Researcher: A methionine just ahead of three glycines marks this site on the target, the DNA mimic protein DMP19 C-terminal domain-containing protein from Micromonosporaceae.

The target sequence is MDSVHNLAVDYGVEGVVPADAPLGVAKLAHVHRVFNAIMGGGFGFAMEVIEPVEFEQAIDGFRYLNLVEVADLLAELVRSYGEYGYDERKEESFDALINESALVLDAYRRKAAEEPSDFGL

The starting minibinder is SNLMGKENLTEEEKEIFFRFLAEVIREQAKKYGLSEKDIEELLEMASAVANSKDLKERLANYLRFVVGLSKKAGIPPSEALSIFRDRRKAEFGN

Predicted complex (target, then binder):
Amino acid sequence: MDSVHNLAVDYGVEGVVPADAPLGVAKLAHVHRVFNAIMGGGFGFAMEVIEPVEFEQAIDGFRYLNLVEVADLLAELVRSYGEYGYDERKEESFDALINESALVLDAYRRKAAEEPSDFGL
Amino acid sequence: SNLMGKENLTEEEKEIFFRFLAEVIREQAKKYGLSEKDIEELLEMASAVANSKDLKERLANYLRFVVGLSKKAGIPPSEALSIFRDRRKAEFGN
Repeated sequence: MDSVHNLAVDYGVEGVVPADAPLGVAKLAHVHRVFNAIMGGGFGFAMEVIEPVEFEQAIDGFRYLNLVEVADLLAELVRSYGEYGYDERKEESFDALINESALVLDAYRRKAAEEPSDFGL
Repeated sequence: SNLMGKENLTEEEKEIFFRFLAEVIREQAKKYGLSEKDIEELLEMASAVANSKDLKERLANYLRFVVGLSKKAGIPPSEALSIFRDRRKAEFGN
């Protein structure tokens, strides 16, 4: 179970997901790509290094993992950055929402228990 | 200032950033009992992060560094990320 999660983390590091990856692995990799960039350097950093399509994929991935509040806030942050630039208060709200380090891992475990075939399990 | 997100680091800023990463490496090495070889390898990765030519290269180097710490310390990648996120915020305010 954790090896699948770690595979998705590795795909997110490279920013390349194989075309034949299981659906859930691809979704999880998209999430990790963006989540880890934000964790690593903050939202402003992520906006400089992550392409718009990668944000769209991550937002979709958060919704797939039933992290709807995270997905909604991330979508708002990306949208508002384009209009108003960096917003420290909105980033602080996102940071507070994702404060627990196991958030994505726990969401993966719940989803994989519900839909194991999505992860090739 | 958040040096991770600053596009062009001066040589002084690169040294400050590397020393920050090295300090965290040594703290984690003590906590998890990392070998001298592991510490040396992590320091090489930290040097790559600090000396990255642009933000995209820095992201790639940083994520490899975090995954490296995760594997050597036997902790999840998410925990390794949180350690550096918390230390970055404490050190640089963001």

Modeller: All structures and effects here come from comparing computed models, and none is measured. Swapped residues are the binder's, and the partners they touch are the target's.

Researcher: Gly5 grazes Phe45, and Leu63 rests against Val13 and Asn36. Tell me what Gly5 to Trp with Leu63 to Ile does to affinity.

Modeller: Lowers it sharply, by prediction. No reliable complex emerges, so contacts cannot say which swap is responsible.

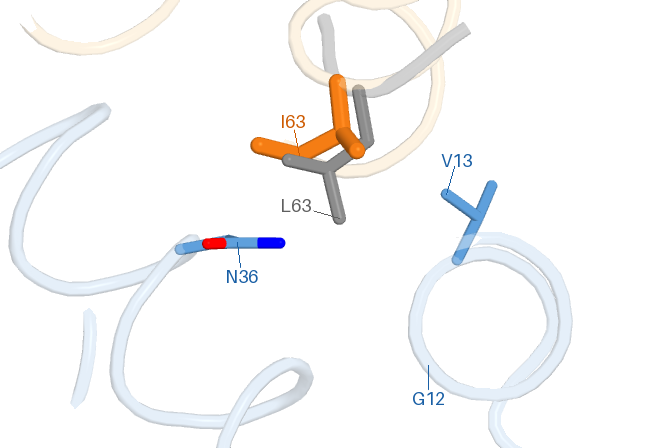
Leu63 to Ile is overlaid on the earlier pose near target Val13 and Asn36, with the old side chain gray, the new orange and the target blue. In every panel, a dashed line is a polar contact in that particular model; the description keeps to bonds found in a majority of the models.

Researcher: Loop residue Met4 covers Gly40, Gly41 and Phe45; Leu59, in helix 3, meets Ala37, Phe45 and Val49. Tag Met4 to Thr with Leu59 to Ile: better, worse or tie.

Modeller: Far worse, with no dependable placement predicted. Branching near the backbone may fit poorly at either position.

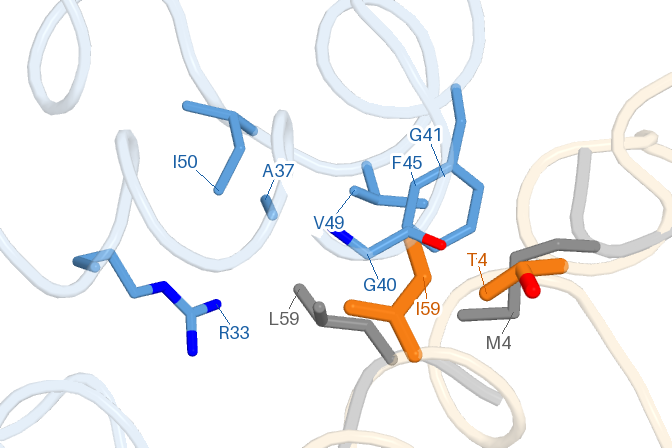
Met4 to Thr and Leu59 to Ile are overlaid on the earlier pose around target Phe45.

Researcher: Asn2 hydrogen-bonds to Gly41's backbone; Lys56 touches Val49 and pairs with Glu51. Does Asn2 to Gln with Lys56 to Arg impair binding?

Modeller: Yes, predicted binding is impaired. Gln2 has no stable partner. Arg56 reaches Glu54 and Val49's backbone but approaches Arg33, which may repel it.

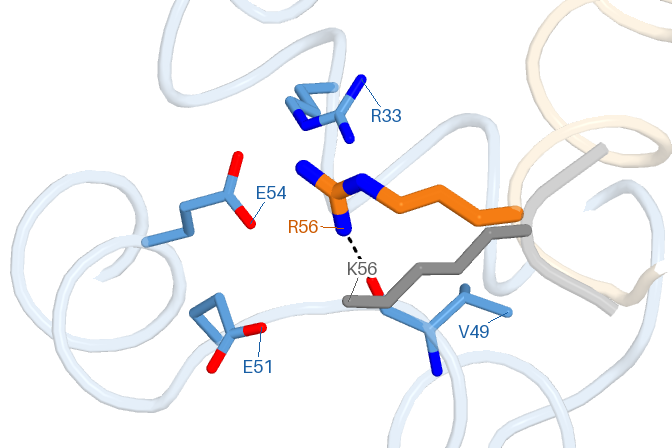
Lys56 to Arg appears with target Arg33, Glu51 and Glu54.

Researcher: Ser82, in helix 4, only brushes Met39 and Ser101. Does Ser82 to Phe make the binder stickier?

Modeller: Yes, much stickier in the model, and this design becomes the baseline. The ring lies against Phe35, Met39, Asn99, Glu100 and Ser101, probably filling a hollow that serine leaves empty. Binder Tyr62 also gains hydrogen bonds to the Asn36 and Gly40 backbones.

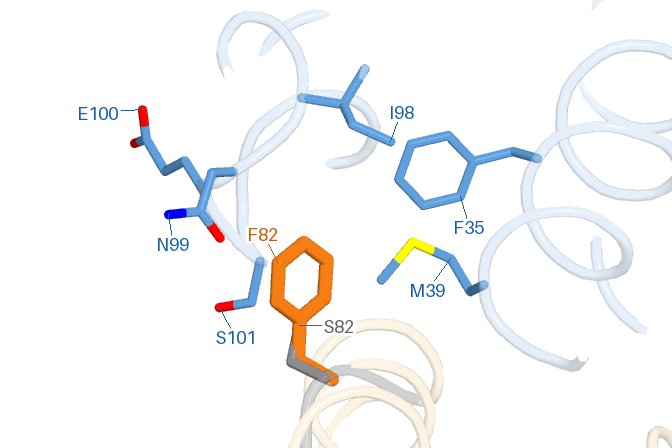
Ser82 to Phe appears with target Phe35, Met39 and Ser101.

Researcher: What would you expect from Pro76 to Ser, where proline skims Met1, with Phe82 to Ser in that hollow?

Modeller: Expect much weaker binding. Ser76 has no lasting contact, Ser82 hardly reaches the target, and binder Tyr62 loses its backbone bonds. Given the previous design, removing the ring probably suffices to explain it.

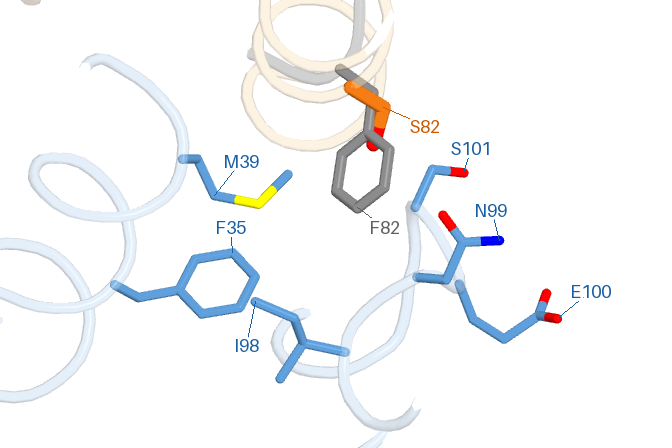
Phe82 to Ser is shown beside target Phe35 and Met39.

Researcher: Leu59 sits on Ala37, Phe45 and Val49, while Glu79 has no regular partner. Is binding impaired by Leu59 to Lys with Glu79 to Asp?

Modeller: Yes, severely, and no trustworthy complex is predicted. Burying lysine's charge in a greasy patch is the likelier cause.

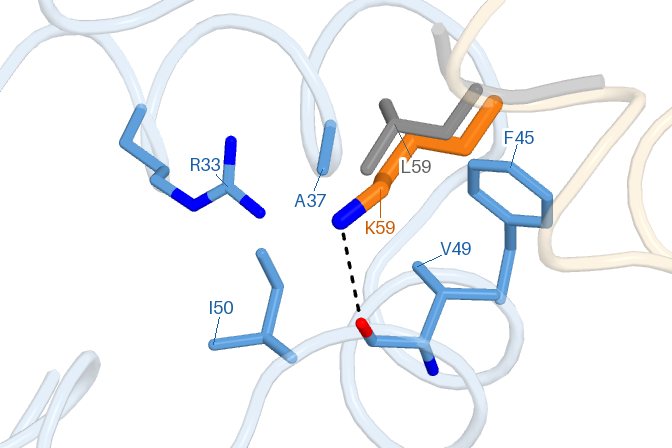
Leu59 to Lys is shown with target Ala37, Phe45 and Val49.

Researcher: Arg85 leans on Met39 and hydrogen-bonds to Asn99. What does Arg85 to Lys do to affinity?

Modeller: Lowers it, in the prediction. Lysine keeps both contacts, but binder Tyr62 loses its backbone bonds and binder Phe84 leaves Gly40, suggesting an indirect cost.

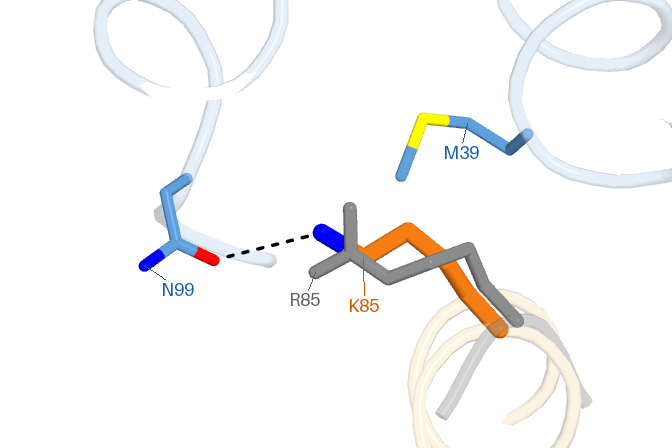
Arg85 to Lys appears beside target Met39 and Asn99.

Researcher: Leu63 touches Val13 and Asn36; Glu91 holds nothing steadily. Is Leu63 to Ala with Glu91 to Lys better, worse or a tie?

Modeller: Better, as modelled, and both swaps join the baseline. Ala63 keeps Val13, and Lys91 stays unengaged. Binder Tyr62 settles against Asn36, and binder Arg64 pairs with Glu14. A smaller residue at 63 may let the helix seat better, though neither swap is isolated.

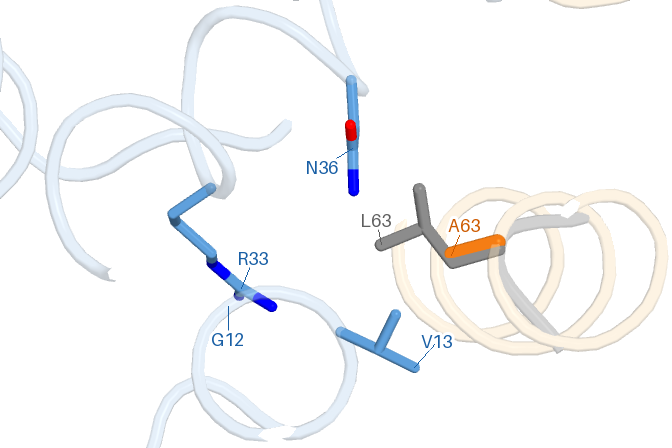
Leu63 to Ala appears with target Val13 and Asn36.

Researcher: Gly5 grazes Phe45, and Lys89 forms a salt bridge with Asp95. Does Gly5 to Arg with Lys89 to Tyr make the binder stickier?

Modeller: No, far less sticky by prediction. Arg5 gains contacts, including a salt bridge to Glu48 and a hydrogen bond to Tyr81. However, Tyr89 loses Asp95 and binder Tyr62 loses its backbone bonds, which may outweigh those gains.

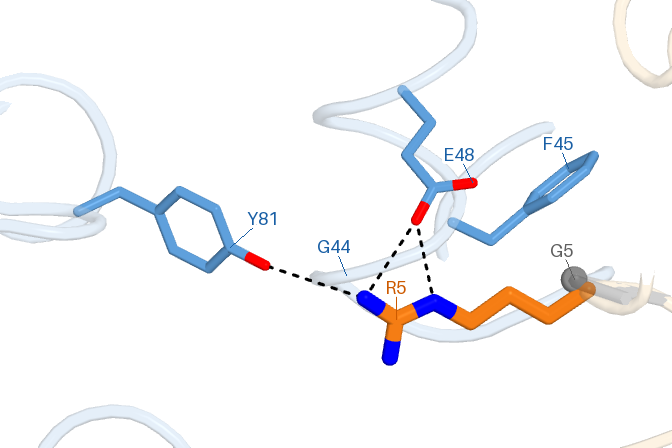
Gly5 to Arg is drawn with target Phe45, Glu48 and Tyr81.

Researcher: What would you expect from Arg85 to Thr, where arginine holds Met39 and Asn99?

Modeller: Expect weaker binding. Threonine touches Met39 and bonds to its backbone, but Asn99 is released, and binder Lys89 loses Asp95. Since lysine also falls short, arginine's reach and broad charged tip may both matter.

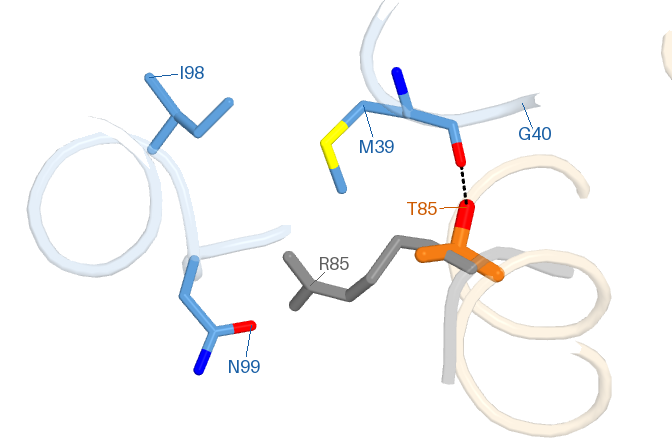
Arg85 to Thr is drawn with target Met39 and Asn99.

Researcher: Lys56 meets Val49 and Glu51, and Phe82 fills the hollow by Phe35 and Met39. Is binding impaired by Lys56 to Glu with Phe82 to Leu?

Modeller: Yes, in the model. Glu56 forfeits the salt bridge, and Leu82 retains only Glu100 and Ser101. Reversed charge and poorer filling could each contribute.

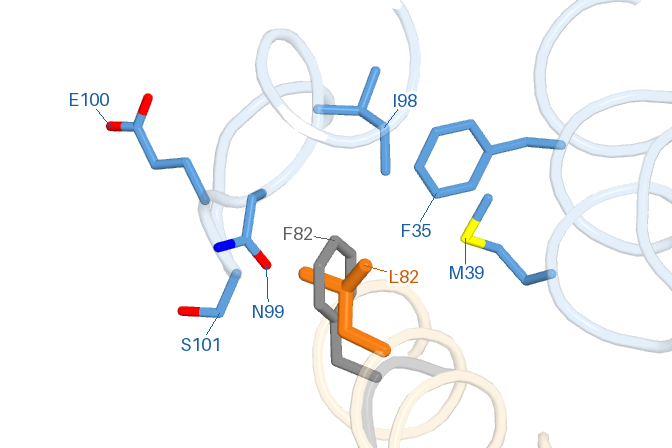
Phe82 to Leu appears with target Phe35, Met39, Glu100 and Ser101.

Researcher: Tyr62 bonds to the Asn36 and Gly40 backbones, and Ala63 touches Val13. Tell me what Tyr62 to Arg with Ala63 to Tyr does to affinity.

Modeller: Predicted affinity falls steeply. Arg62 keeps Gly40 and reaches Phe45 but loses Asn36, while Tyr63 spreads over Val9, Val13 and Asn36. Binder Met4 and Leu59 shed contacts, so the added bulk may shift the helix.

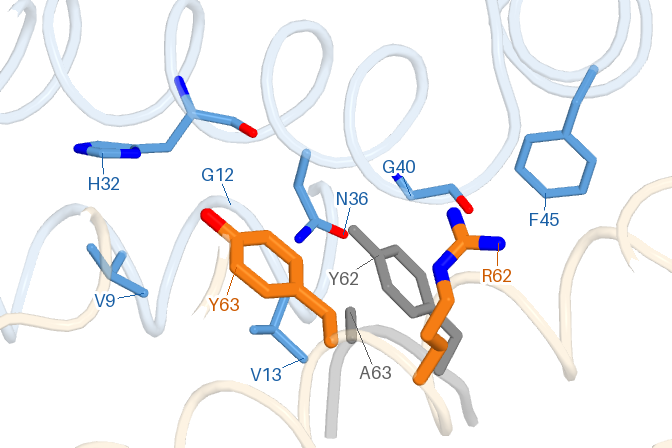
Tyr62 to Arg and Ala63 to Tyr appear with target Val13, Asn36 and Gly40.

Researcher: Leu59 contacts Ala37, Phe45 and Val49; Val67 just skims Val9, Asp10 and Val13. How would you tag Leu59 to Phe with Val67 to Arg?

Modeller: Better, by prediction, and the baseline takes both. Phe59 keeps leucine's partners and adds Arg33, Asn36 and Ile50. Arg67 pairs with Asp10 and lies along Val13. Fuller packing and complementary charge may both help.

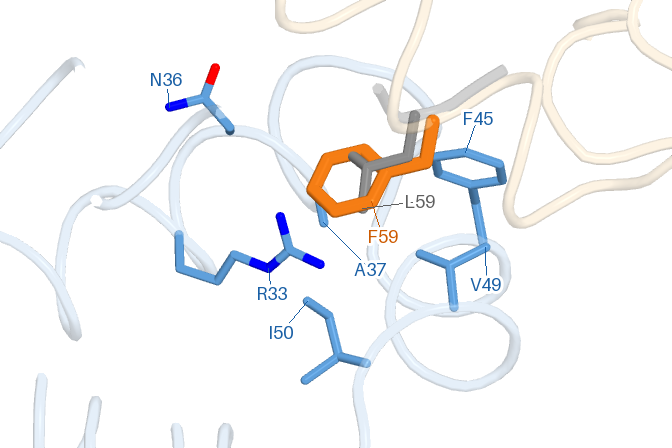
Leu59 to Phe is shown among target Arg33, Phe45, Val49 and Ile50.

Researcher: Asn2 bonds to Gly41's backbone. Does Asn2 to Gln alone make the binder stickier?

Modeller: No, about equally sticky as modelled, so the baseline keeps asparagine. Glutamine's amide makes the same bond, hinting that Arg56 is the costlier swap in their earlier pairing, albeit on a different baseline.

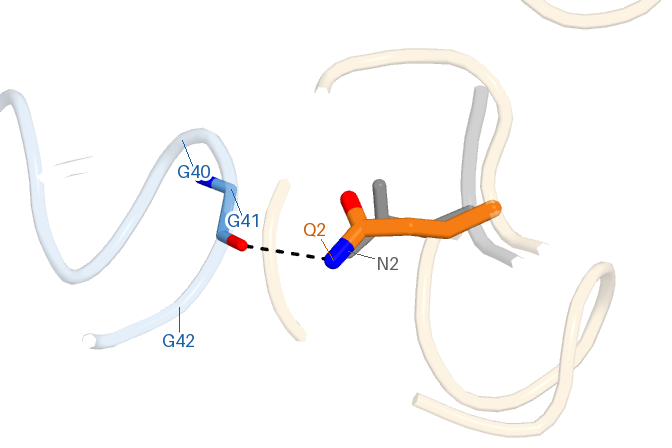
Asn2 to Gln is shown beside target Gly41.

Researcher: Arg64 pairs with Glu14, and Leu81 rests on Phe35, Asn36 and Met39. What would you expect from Arg64 to Glu with Leu81 to Glu?

Modeller: Expect weaker binding, likely. Glu64 loses the salt bridge. Glu81 keeps leucine's neighbours but probably pays for burying a charge among them.

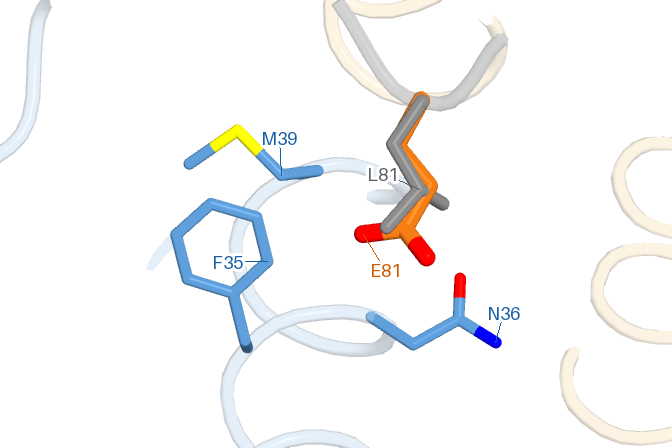
Leu81 to Glu appears with target Phe35, Asn36 and Met39.

Researcher: Met4 covers Gly40, Gly41 and Phe45; Arg88 hydrogen-bonds to the Met39 and Gly40 backbones. Is binding impaired by Met4 to Phe with Arg88 to Phe?

Modeller: Yes, the model has it impaired. Phe4 keeps methionine's partners, but Phe88 disengages. Its ring cannot donate arginine's hydrogen bonds, making it the likelier cause.

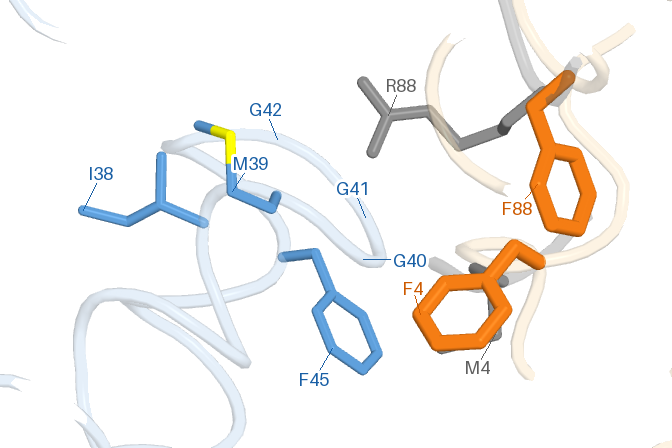
Met4 to Phe and Arg88 to Phe appear with target Met39, Gly40 and Phe45.

Researcher: Arg67 holds Asp10 and Val13, and Arg88 grips that same backbone stretch. What does Arg67 to Val with Arg88 to Ser do to affinity?

Modeller: Computed affinity drops. Val67 makes only glancing contact and Ser88 nothing lasting, although binder Lys71 picks up Asp10. Both replacements are probably too short.

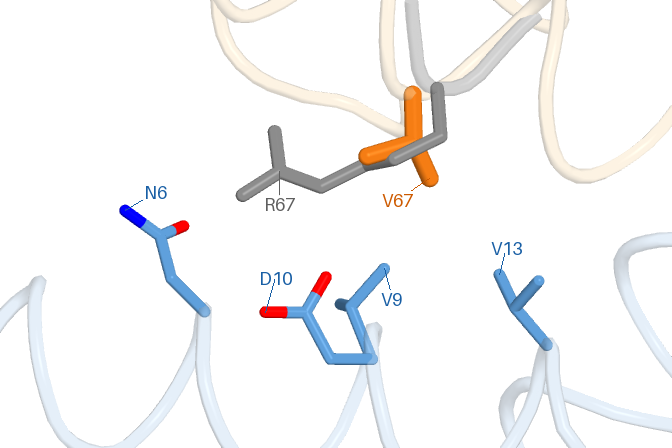
Arg67 to Val is drawn with target Asp10 and Val13.

Researcher: Leu55 lies against Phe45 and Glu48, and Phe82 occupies the hollow by Met39. Tag Leu55 to Arg with Phe82 to Tyr.

Modeller: A predicted tie, so the baseline stands. Arg55 adds a salt bridge to Glu48, and Tyr82 bonds to the Ile98 and Glu100 backbones. These polar gains may only repay the cost of shedding water.

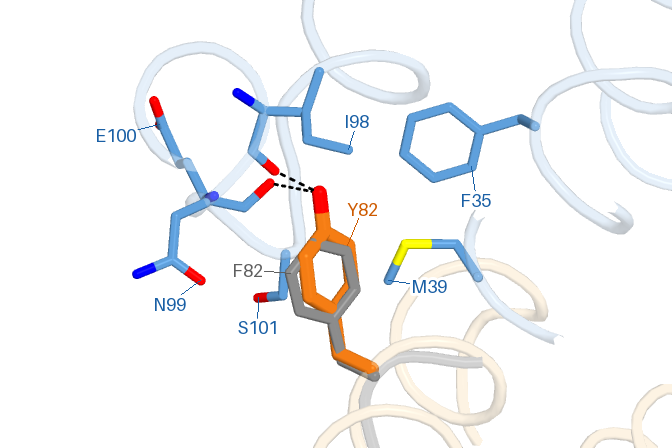
Phe82 to Tyr is drawn with target Met39, Ile98 and Glu100.

Researcher: Which design is best overall?

Modeller: The one carrying Leu59 to Phe, Leu63 to Ala, Val67 to Arg, Ser82 to Phe and Glu91 to Lys. It ranks far above the start, with a confidently predicted interface.

Its sequence is SNLMGKENLTEEEKEIFFRFLAEVIREQAKKYGLSEKDIEELLEMASAVANSKDLKERFANYARFVRGLSKKAGIPPSEALFIFRDRRKAKFGN

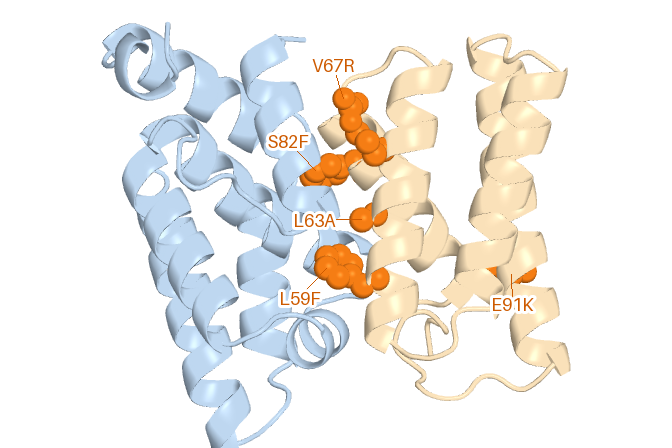
The final complex shows the target in pale blue and the binder in pale orange, with side chains changed from the start as orange spheres.

Researcher: What does this target want from a binder?

Modeller: The predictions favor an aromatic ring at binder position 82, beside target Phe35 and Met39, the clearest single gain. They also favor binder Tyr62 and Arg88 bonding to the backbone around target Gly40, and arginine at 85.

Paired swaps suggest hydrophobic side chains at binder 4, 59 and 81, with phenylalanine at 59, and a small one at 63. Around the rim, they favor positive charges at binder 56, 64, 67 and 89, facing target Glu51, Glu14, Asp10 and Asp95.

The predictions disfavor buried charge at binder 59 or 81, bulk at 63, acids facing the target's acids, and shorter replacements for the arginines at 85 and 88.